A tryptophan sits in a loop of our target, a DNA methyltransferase, and both chains of an antibody Fv gather around it. We follow that antibody one swap at a time. Every structure and binding outcome here is a computed prediction, and none comes from an assay.

The target: MPQDPSHRPVPKRLRQFAKNMRHEPTDAEAAMWRLLRDRRLSSYKFRRQVPFKNYVLDFVCFDKRLVIEIDGSQHAGSQRDAVREAALFAEGFSVARYWNNDVLQQSVSVLEDILAKLAGR

The starting antibody: VH: QVQLVQSGAEVKKPGSSVKVSCKASGGTLLGYYVHWVRQAPGQGLEWIGRISPSSGLTNYNQKFKGRATITADKSTSTAYMELSSLRSEDTAVYYCARGHYFSDWLFFYWGQGTLVTVSS VL: QIQLTQSPSSLSASVGDRVTITCSASSSVSYVYWYQQKPGKAPKAWIYYTSVLQSGVPSRFSGSGSGTDYTLTISSLQPEDFATYYCQQSSDELWTFGGGTKVEIK

Modelled complex:
């Protein structure tokens, strides 16, 4: 049921929860944030380490319901489960995943791909 | 409705190459991945690789790295898969598939398949 | 590379039977997708994220599992369910399919 699935201000409790859970970013996470922060990618607003139910999402553009995640072998599958993915799908979010090395070594191509997803949405 | 239309069947000799096309109509490939999957006669499905047509990013099943080349032409909404150094065990139906609007790795739209027969 | 092993490779069952197909991964995965394929046709997306039915899939189908062990269940087999079912994972840098389970109606 697509109730008000739109972006809402993050509740104070969840904002504090996200702050407490933050960790040092990997090199690829830091690189991605430098590309996305401060509306650098065509003025789209991204947020990082966004609370979602009992999960923390890497990067989210709420206006387009796009989640960006960085896949590395040490993180592949360990932070995902069927409940998380189905819940994102039910809320109308799409998920784009980029390999760690692509973010670090092919950043222009990654940005072009992200832009295409944002424009097609 | 997105439709993926593939090129026609091919008969090839061992050692040669084949290039299969996959054209999208009724929708876009931009912002999606196009995957290539094959199915040998009477066998299961085997993933070959994928491309993002928007960016040219590719990833390959290691089994095919060095033999498979996946490309795309944004202007014609067409993806291609070329397989070189063909052997008889490459005889299969080759499918392209596009990711779902909400998930790039769900193979939701499939082409009709292209039979490639490799025989001496 | 994660390998998926489906069991059984084929089965025959009567209309109305409960049918269970298993998919076992060589190492833990986050979820699996299921595809239905009829002879001469491309596969169709059937179940995604382990348990979410694709639109138009009858409610007699269900999926479950976690870690390395996943199942597709048909609660009351119908003649139109004759097909081969494949599981698929994408948790590593590869997309891998199970070997398929062919379901035949007696």
């Amino acid at each position: 049921m697509p109730q008000d699935p739109s972006h809402r201000p993050v509740p104070k409790r969840l904002r504090q929860f996200a702050k407490n859970m933050r960790h040092e970013p990997t090199d690829a996470e830091a690189a991605m944030w430098r590309l996305l922060r401060d509306r650098r990618l065509s003025s789209y607003k991204f947020r990082r380490q966004v609370p979602f139910k009992n999960y923390v999402l890497d990067f989210v553009c709420f206006d387009k319901r796009l989640v960006i995640e960085i896949d590395g072998s040490q993180h592949a599958g360990s932070q995902r489960d069927a409940v998380r993915e189905a819940a994102l799908f039910a809320e109308g979010f799409s998920v784009a995943r980029y390999w760690n090395n692509d973010v670090l070594q092919q950043s222009v191509s990654v940005l072009e791909d992200i832009l295409a997803k944002l424009a097609g949405r | 409705q997105v439709q993926l239309v593939q090129s026609g069947a091919e008969v090839k000799k061992p050692g040669s190459s084949v290039k299969v096309s996959c054209k999208a109509s009724g929708g876009t490939l931009l912002g999606y991945y196009v995957h290539w999957v094959r199915q040998a006669p009477g066998q299961g499905l085997e993933w070959i690789g994928r491309i993002s047509p928007s960016s040219g990013l590719t990833n390959y099943n290691q089994k095919f790295k060095g033999r498979a080349t996946i490309t795309a032409d944004k202007s014609t909404s067409t993806a291609y898969m070329e397989l070189s150094s063909l052997r008889s065990e490459d005889t299969a139906v080759y499918y392209c598939a596009r990711g779902h609007y909400f998930s790039d790795w769900l193979f939701f739209y499939w082409g009709q398949g292209t039979l490639v027969t490799v025989s001496s | 590379q994660i390998q998926l092993t489906q069991s059984p490779s084929s089965l025959s069952a009567s209309v109305g039977d409960r049918v269970t197909i298993t998919c076992s991964a060589s190492s833990s995965v986050s979820y699996v997708y299921w595809y239905q394929q009829k002879p001469g046709k491309a596969p169709k997306a059937w179940i995604y994220y382990t348990s979410v039915l694709q639109s138009g899939v009858p409610s007699r189908f269900s999926g479950s599992g976690s870690g390395t062990d996943y199942t597709l269940t048909i609660s009351s087999l119908q003649p139109e369910d004759f097909a081969t079912y494949y599981c698929q994972q994408s948790s590593d840098e590869l997309w891998t399919f199970g070997g398929g389970t062919k379901v035949e109606i007696k």

That tryptophan is W99. Antibody residues carry VH or VL and are numbered sequentially along each chain; unprefixed residues belong to the target. Each mutant is compared with the parent sequence, meaning the best design so far.

## Mutant 1: VL S30L

We begin in CDR-L1, where VL S30L comes out behind in the prediction. The serine rests against R80 and hydrogen-bonds to its backbone. Leucine's side chain cannot make that bond, which may explain the loss, although the mutant has no reliable pose to inspect.

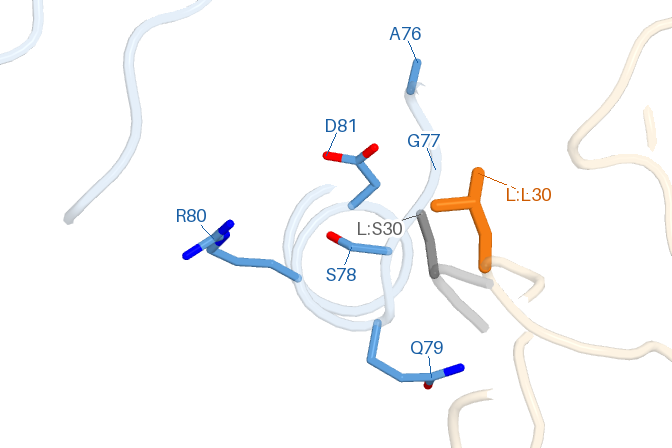
VL S30L near R80 and D81, with the old side chain gray, the new one orange and target residues blue. These views use one predicted model apiece and draw its polar contacts as dashes; a bond that most other predictions lack is treated as absent in the text.

## Mutant 2: VH W105Y

In CDR-H3, VH W105Y is predicted to improve binding. Tryptophan lies across the strand residues V95 and R97; tyrosine keeps only R97, while VL Y49 gains contact with F89. Perhaps the smaller ring lets neighboring loops settle. We carry this swap forward.

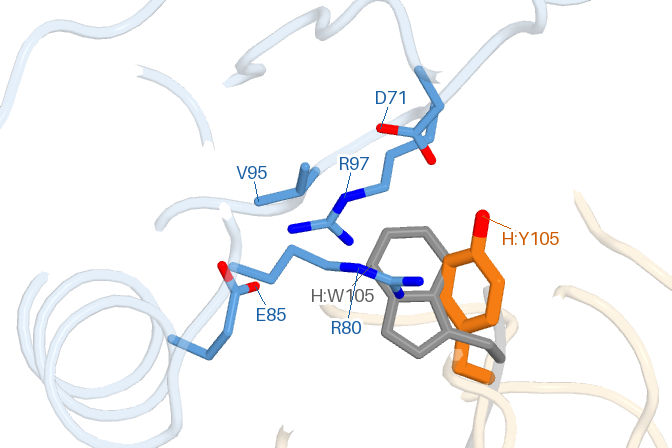
VH W105Y with D71, V95 and R97.

## Mutant 3: VL S90F

VL S90F, in CDR-L3, is computed to be unfavorable. Serine only grazes R80, and phenylalanine only grazes D71, while VL Y49 loses A86 and F89. The ring seems to add bulk without finding a partner in this setting.

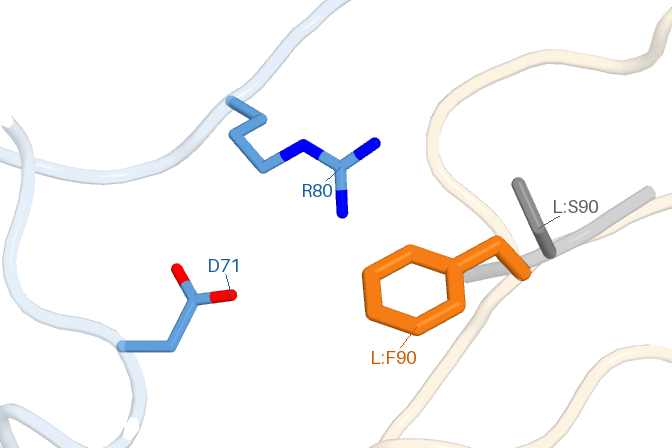
VL S90F with D71 and R80.

## Mutant 4: VL E93K

Predicted affinity increases with VL E93K, a charge reversal in CDR-L3. Both side chains lean on W99, but glutamate puts a negative charge near D71, so lysine plausibly relieves a repulsion. VH Y33 and VH S55 also gain hydrogen bonds to D113. The swap joins VH W105Y in the parent sequence.

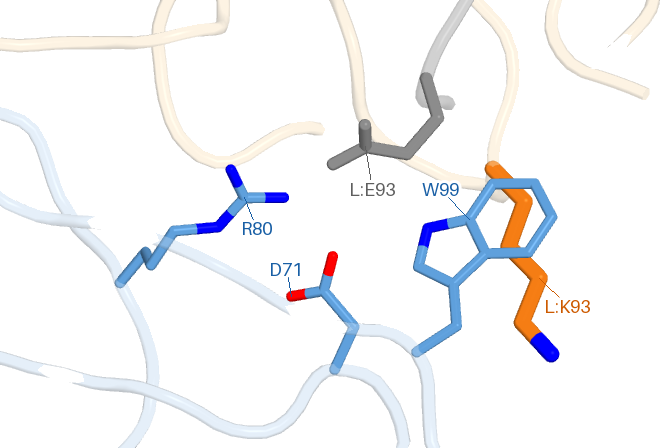
VL E93K with D71, R80 and W99.

## Mutant 5: VL Y31W

Back in CDR-L1, VL Y31W is predicted to be neutral. Either ring covers R80, D81, A82 and E85, where a target loop runs into a helix. The larger ring reaches nothing new, and tyrosine stays.

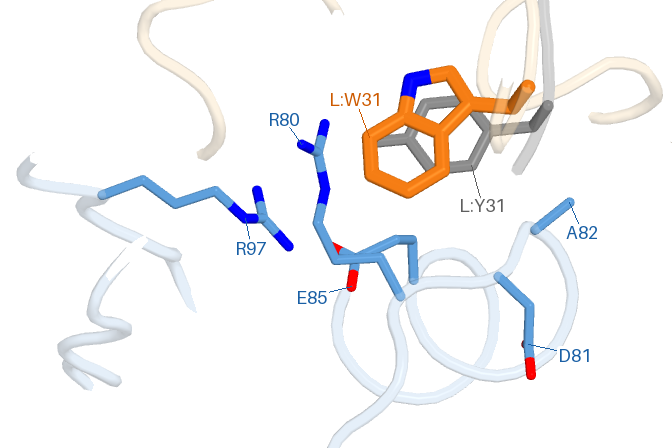
VL Y31W with R80, D81, A82 and E85.

## Mutant 6: VH G31D

The CDR-H1 swap VH G31D is predicted to be strongly deleterious. Glycine hydrogen-bonds to K117 through its backbone, and with aspartate the antibody cannot be placed with confidence. An acid near a lysine sounds attractive, but this position may have little tolerance for a side chain.

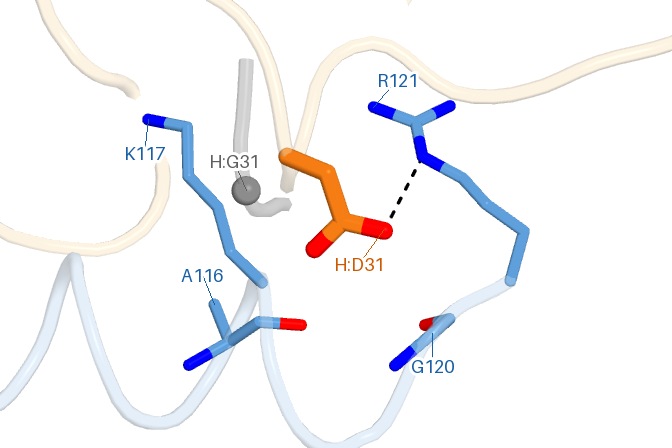
VH G31D with A116, K117 and R121.

## Mutant 7: VL S91Y

VL S91Y, in CDR-L3, comes out about level in the prediction. A glancing contact with R80 becomes a hydrogen bond from the antibody backbone; VL Y49 also picks up A82, and VL K93 meets D71. Extra contacts need not raise predicted affinity, and we keep the serine.

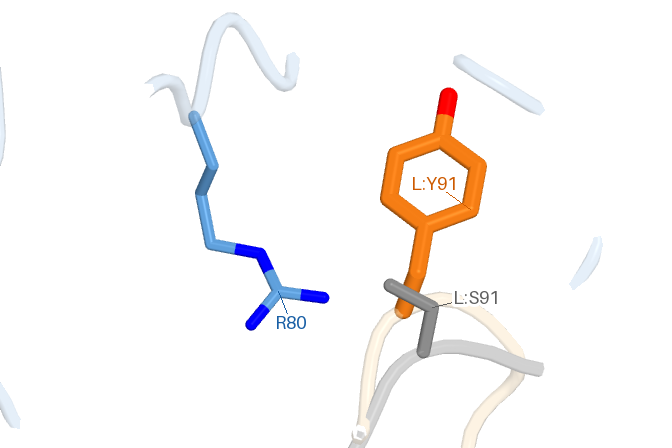
VL S91Y beside R80.

## Mutant 8: VL Y49K

With VL Y49K in CDR-L2, predicted affinity decreases sharply. Tyrosine lies against E85 on a target helix. Lysine could in principle pair with that glutamate, yet no dependable pose emerges, suggesting that the ring's broad surface matters more than an opposite charge.

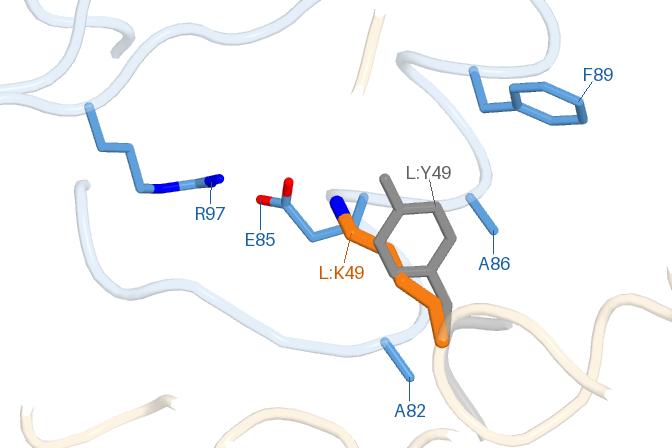
VL Y49K, laid onto the earlier design's pose, with A82, E85, A86 and F89.

## Mutant 9: VH S52H

In CDR-H2, VH S52H comes out far behind in the prediction. Serine hydrogen-bonds to D113, whereas histidine touches W99 with the antibody in a different pose. The likely reading is that a ring does not fit where the small hydroxyl meets the helix.

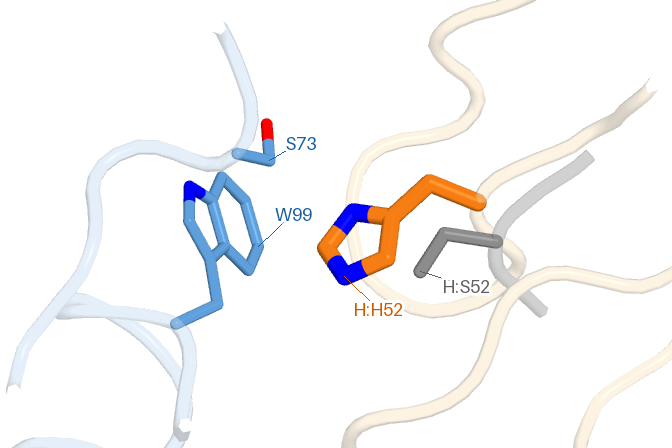
VH S52H with S73 and W99, the old antibody laid onto the new pose.

## Mutant 10: VH F102R

VH F102R, in CDR-H3, is computed to be highly unfavorable. Arginine retains phenylalanine's contacts with F89 and S94 and its backbone pairing with V95. It even adds G92 and a hydrogen bond to the F89 backbone. Elsewhere, VL Y49 gains F89 and VH Y33 loses its bond to D113. These contacts hardly explain so large a drop; one possibility is the cost of burying a charge in place of an aromatic ring.

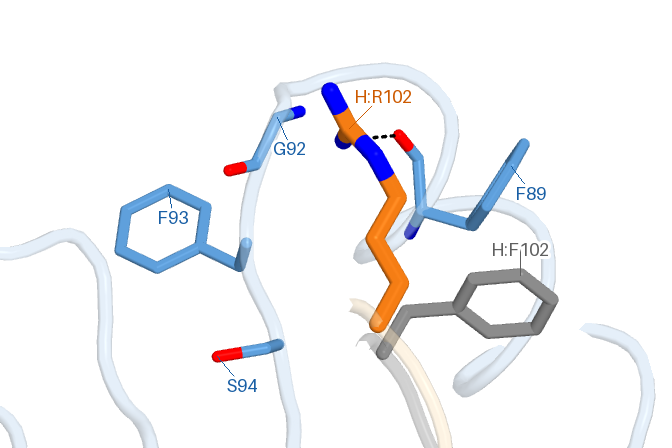
VH F102R with F89, G92, F93 and S94.

## Mutant 11: VL S90F

VL S90F returns on the current parent sequence and is predicted to be beneficial. Where serine brushes R80, phenylalanine now bonds to it through the antibody backbone and sets its ring against W99. Hydrogen bonds also appear from VH N59 to D102, VH Y105 to W99, and VL K93 to N101.

Only VL E93K separates this sequence from mutant 3, so the effect of one swap depends on another in the same loop. The phenylalanine is carried forward.

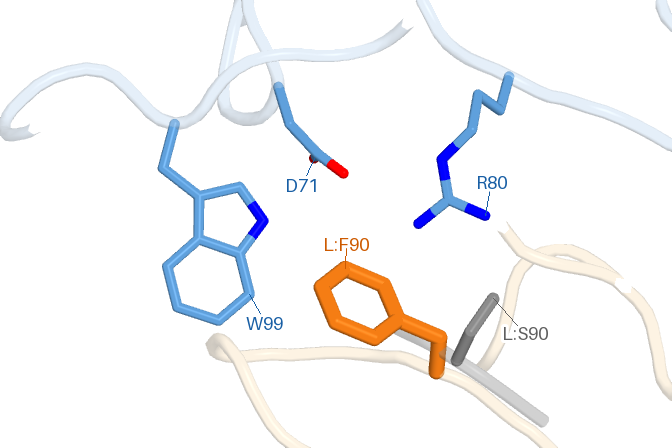
VL S90F with D71, R80 and W99.

## Mutant 12: VL K93P

Staying in CDR-L3, VL K93P is predicted to impair binding severely. Lysine touches W99 and bonds to N101, while proline holds no lasting contact. VH Y105 also loses its bond to W99, and VL F90 its packing there. Proline's constrained backbone probably reshapes the loop.

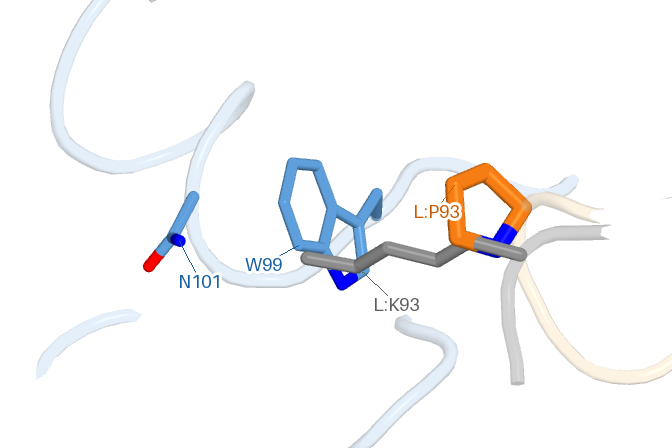
VL K93P with W99 and N101.

## Mutant 13: VL Y49R

The CDR-L2 swap VL Y49R falls far behind in the prediction. Replacing the tyrosine that rests on E85 leaves the pose uncertain, just as lysine does. Together, the two mutants suggest that a flexible cation cannot stand in for this ring.

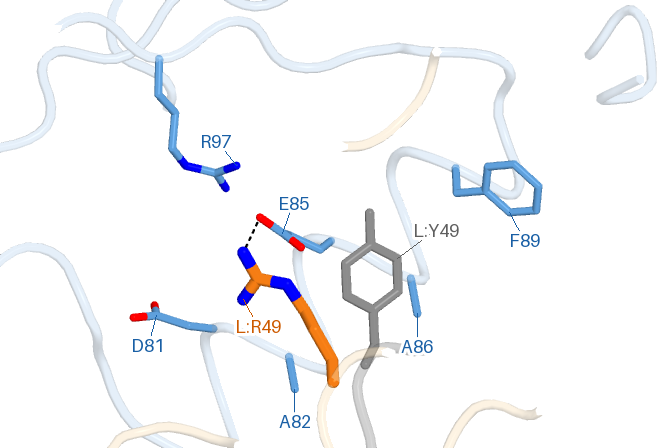
VL Y49R with A82, E85, A86 and F89.

## Mutant 14: VH G31Y

Predicted affinity decreases steeply with VH G31Y in CDR-H1. Tyrosine reaches A116 and G120, but the backbone bond to K117 is gone. Although VH S54 gains a bond to D113, VH F102 loses S94, and VL Y31 loses D81 and A82. As with aspartate, a side chain here seems to prevent glycine's close approach.

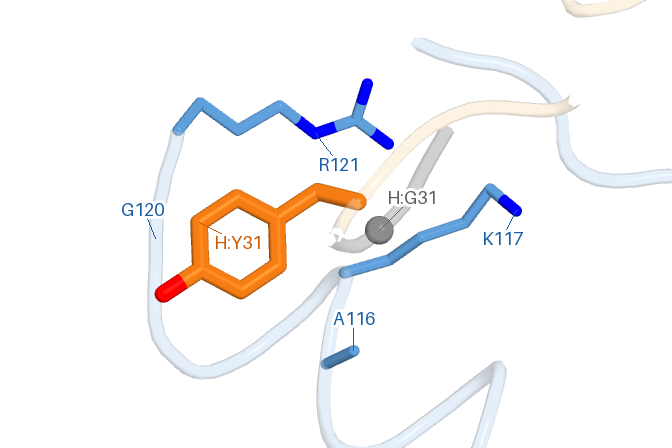
VH G31Y with A116, K117, G120 and R121.

## What this target wants

The best design is mutant 11, combining VH W105Y, VL E93K and VL S90F. It comes out far ahead of the start in the prediction, with a confidently modelled interface.

Its sequence: VH: QVQLVQSGAEVKKPGSSVKVSCKASGGTLLGYYVHWVRQAPGQGLEWIGRISPSSGLTNYNQKFKGRATITADKSTSTAYMELSSLRSEDTAVYYCARGHYFSDYLFFYWGQGTLVTVSS VL: QIQLTQSPSSLSASVGDRVTITCSASSSVSYVYWYQQKPGKAPKAWIYYTSVLQSGVPSRFSGSGSGTDYTLTISSLQPEDFATYYCQQFSDKLWTFGGGTKVEIK

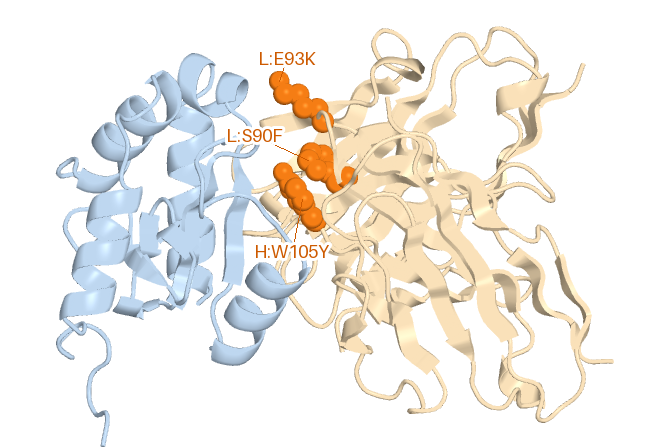
The final complex, with the target pale blue, the antibody pale orange and side chains that differ from the start as orange spheres.

Around W99, the predictions favor an aromatic cluster edged with hydrogen bonds: tyrosine over tryptophan at VH 105, lysine over glutamate at VL 93 near D71, and phenylalanine at VL 90 once that lysine is present. VL W95 and VH N59, never varied, complete the cluster.

Along the stretch from R80 to V95, they favor rings at VL 49 and VH 102, accept tyrosine or tryptophan at VL 31, and prefer serine to leucine at VL 30. At the helix bearing D113 and K117, they favor small residues, serine at VH 52 and glycine at VH 31, alongside the unchanged salt bridge from VH D104 to K117.

They argue against bulk at those two small positions, positive charges in place of VL Y49 or VH F102, and proline at VL 93.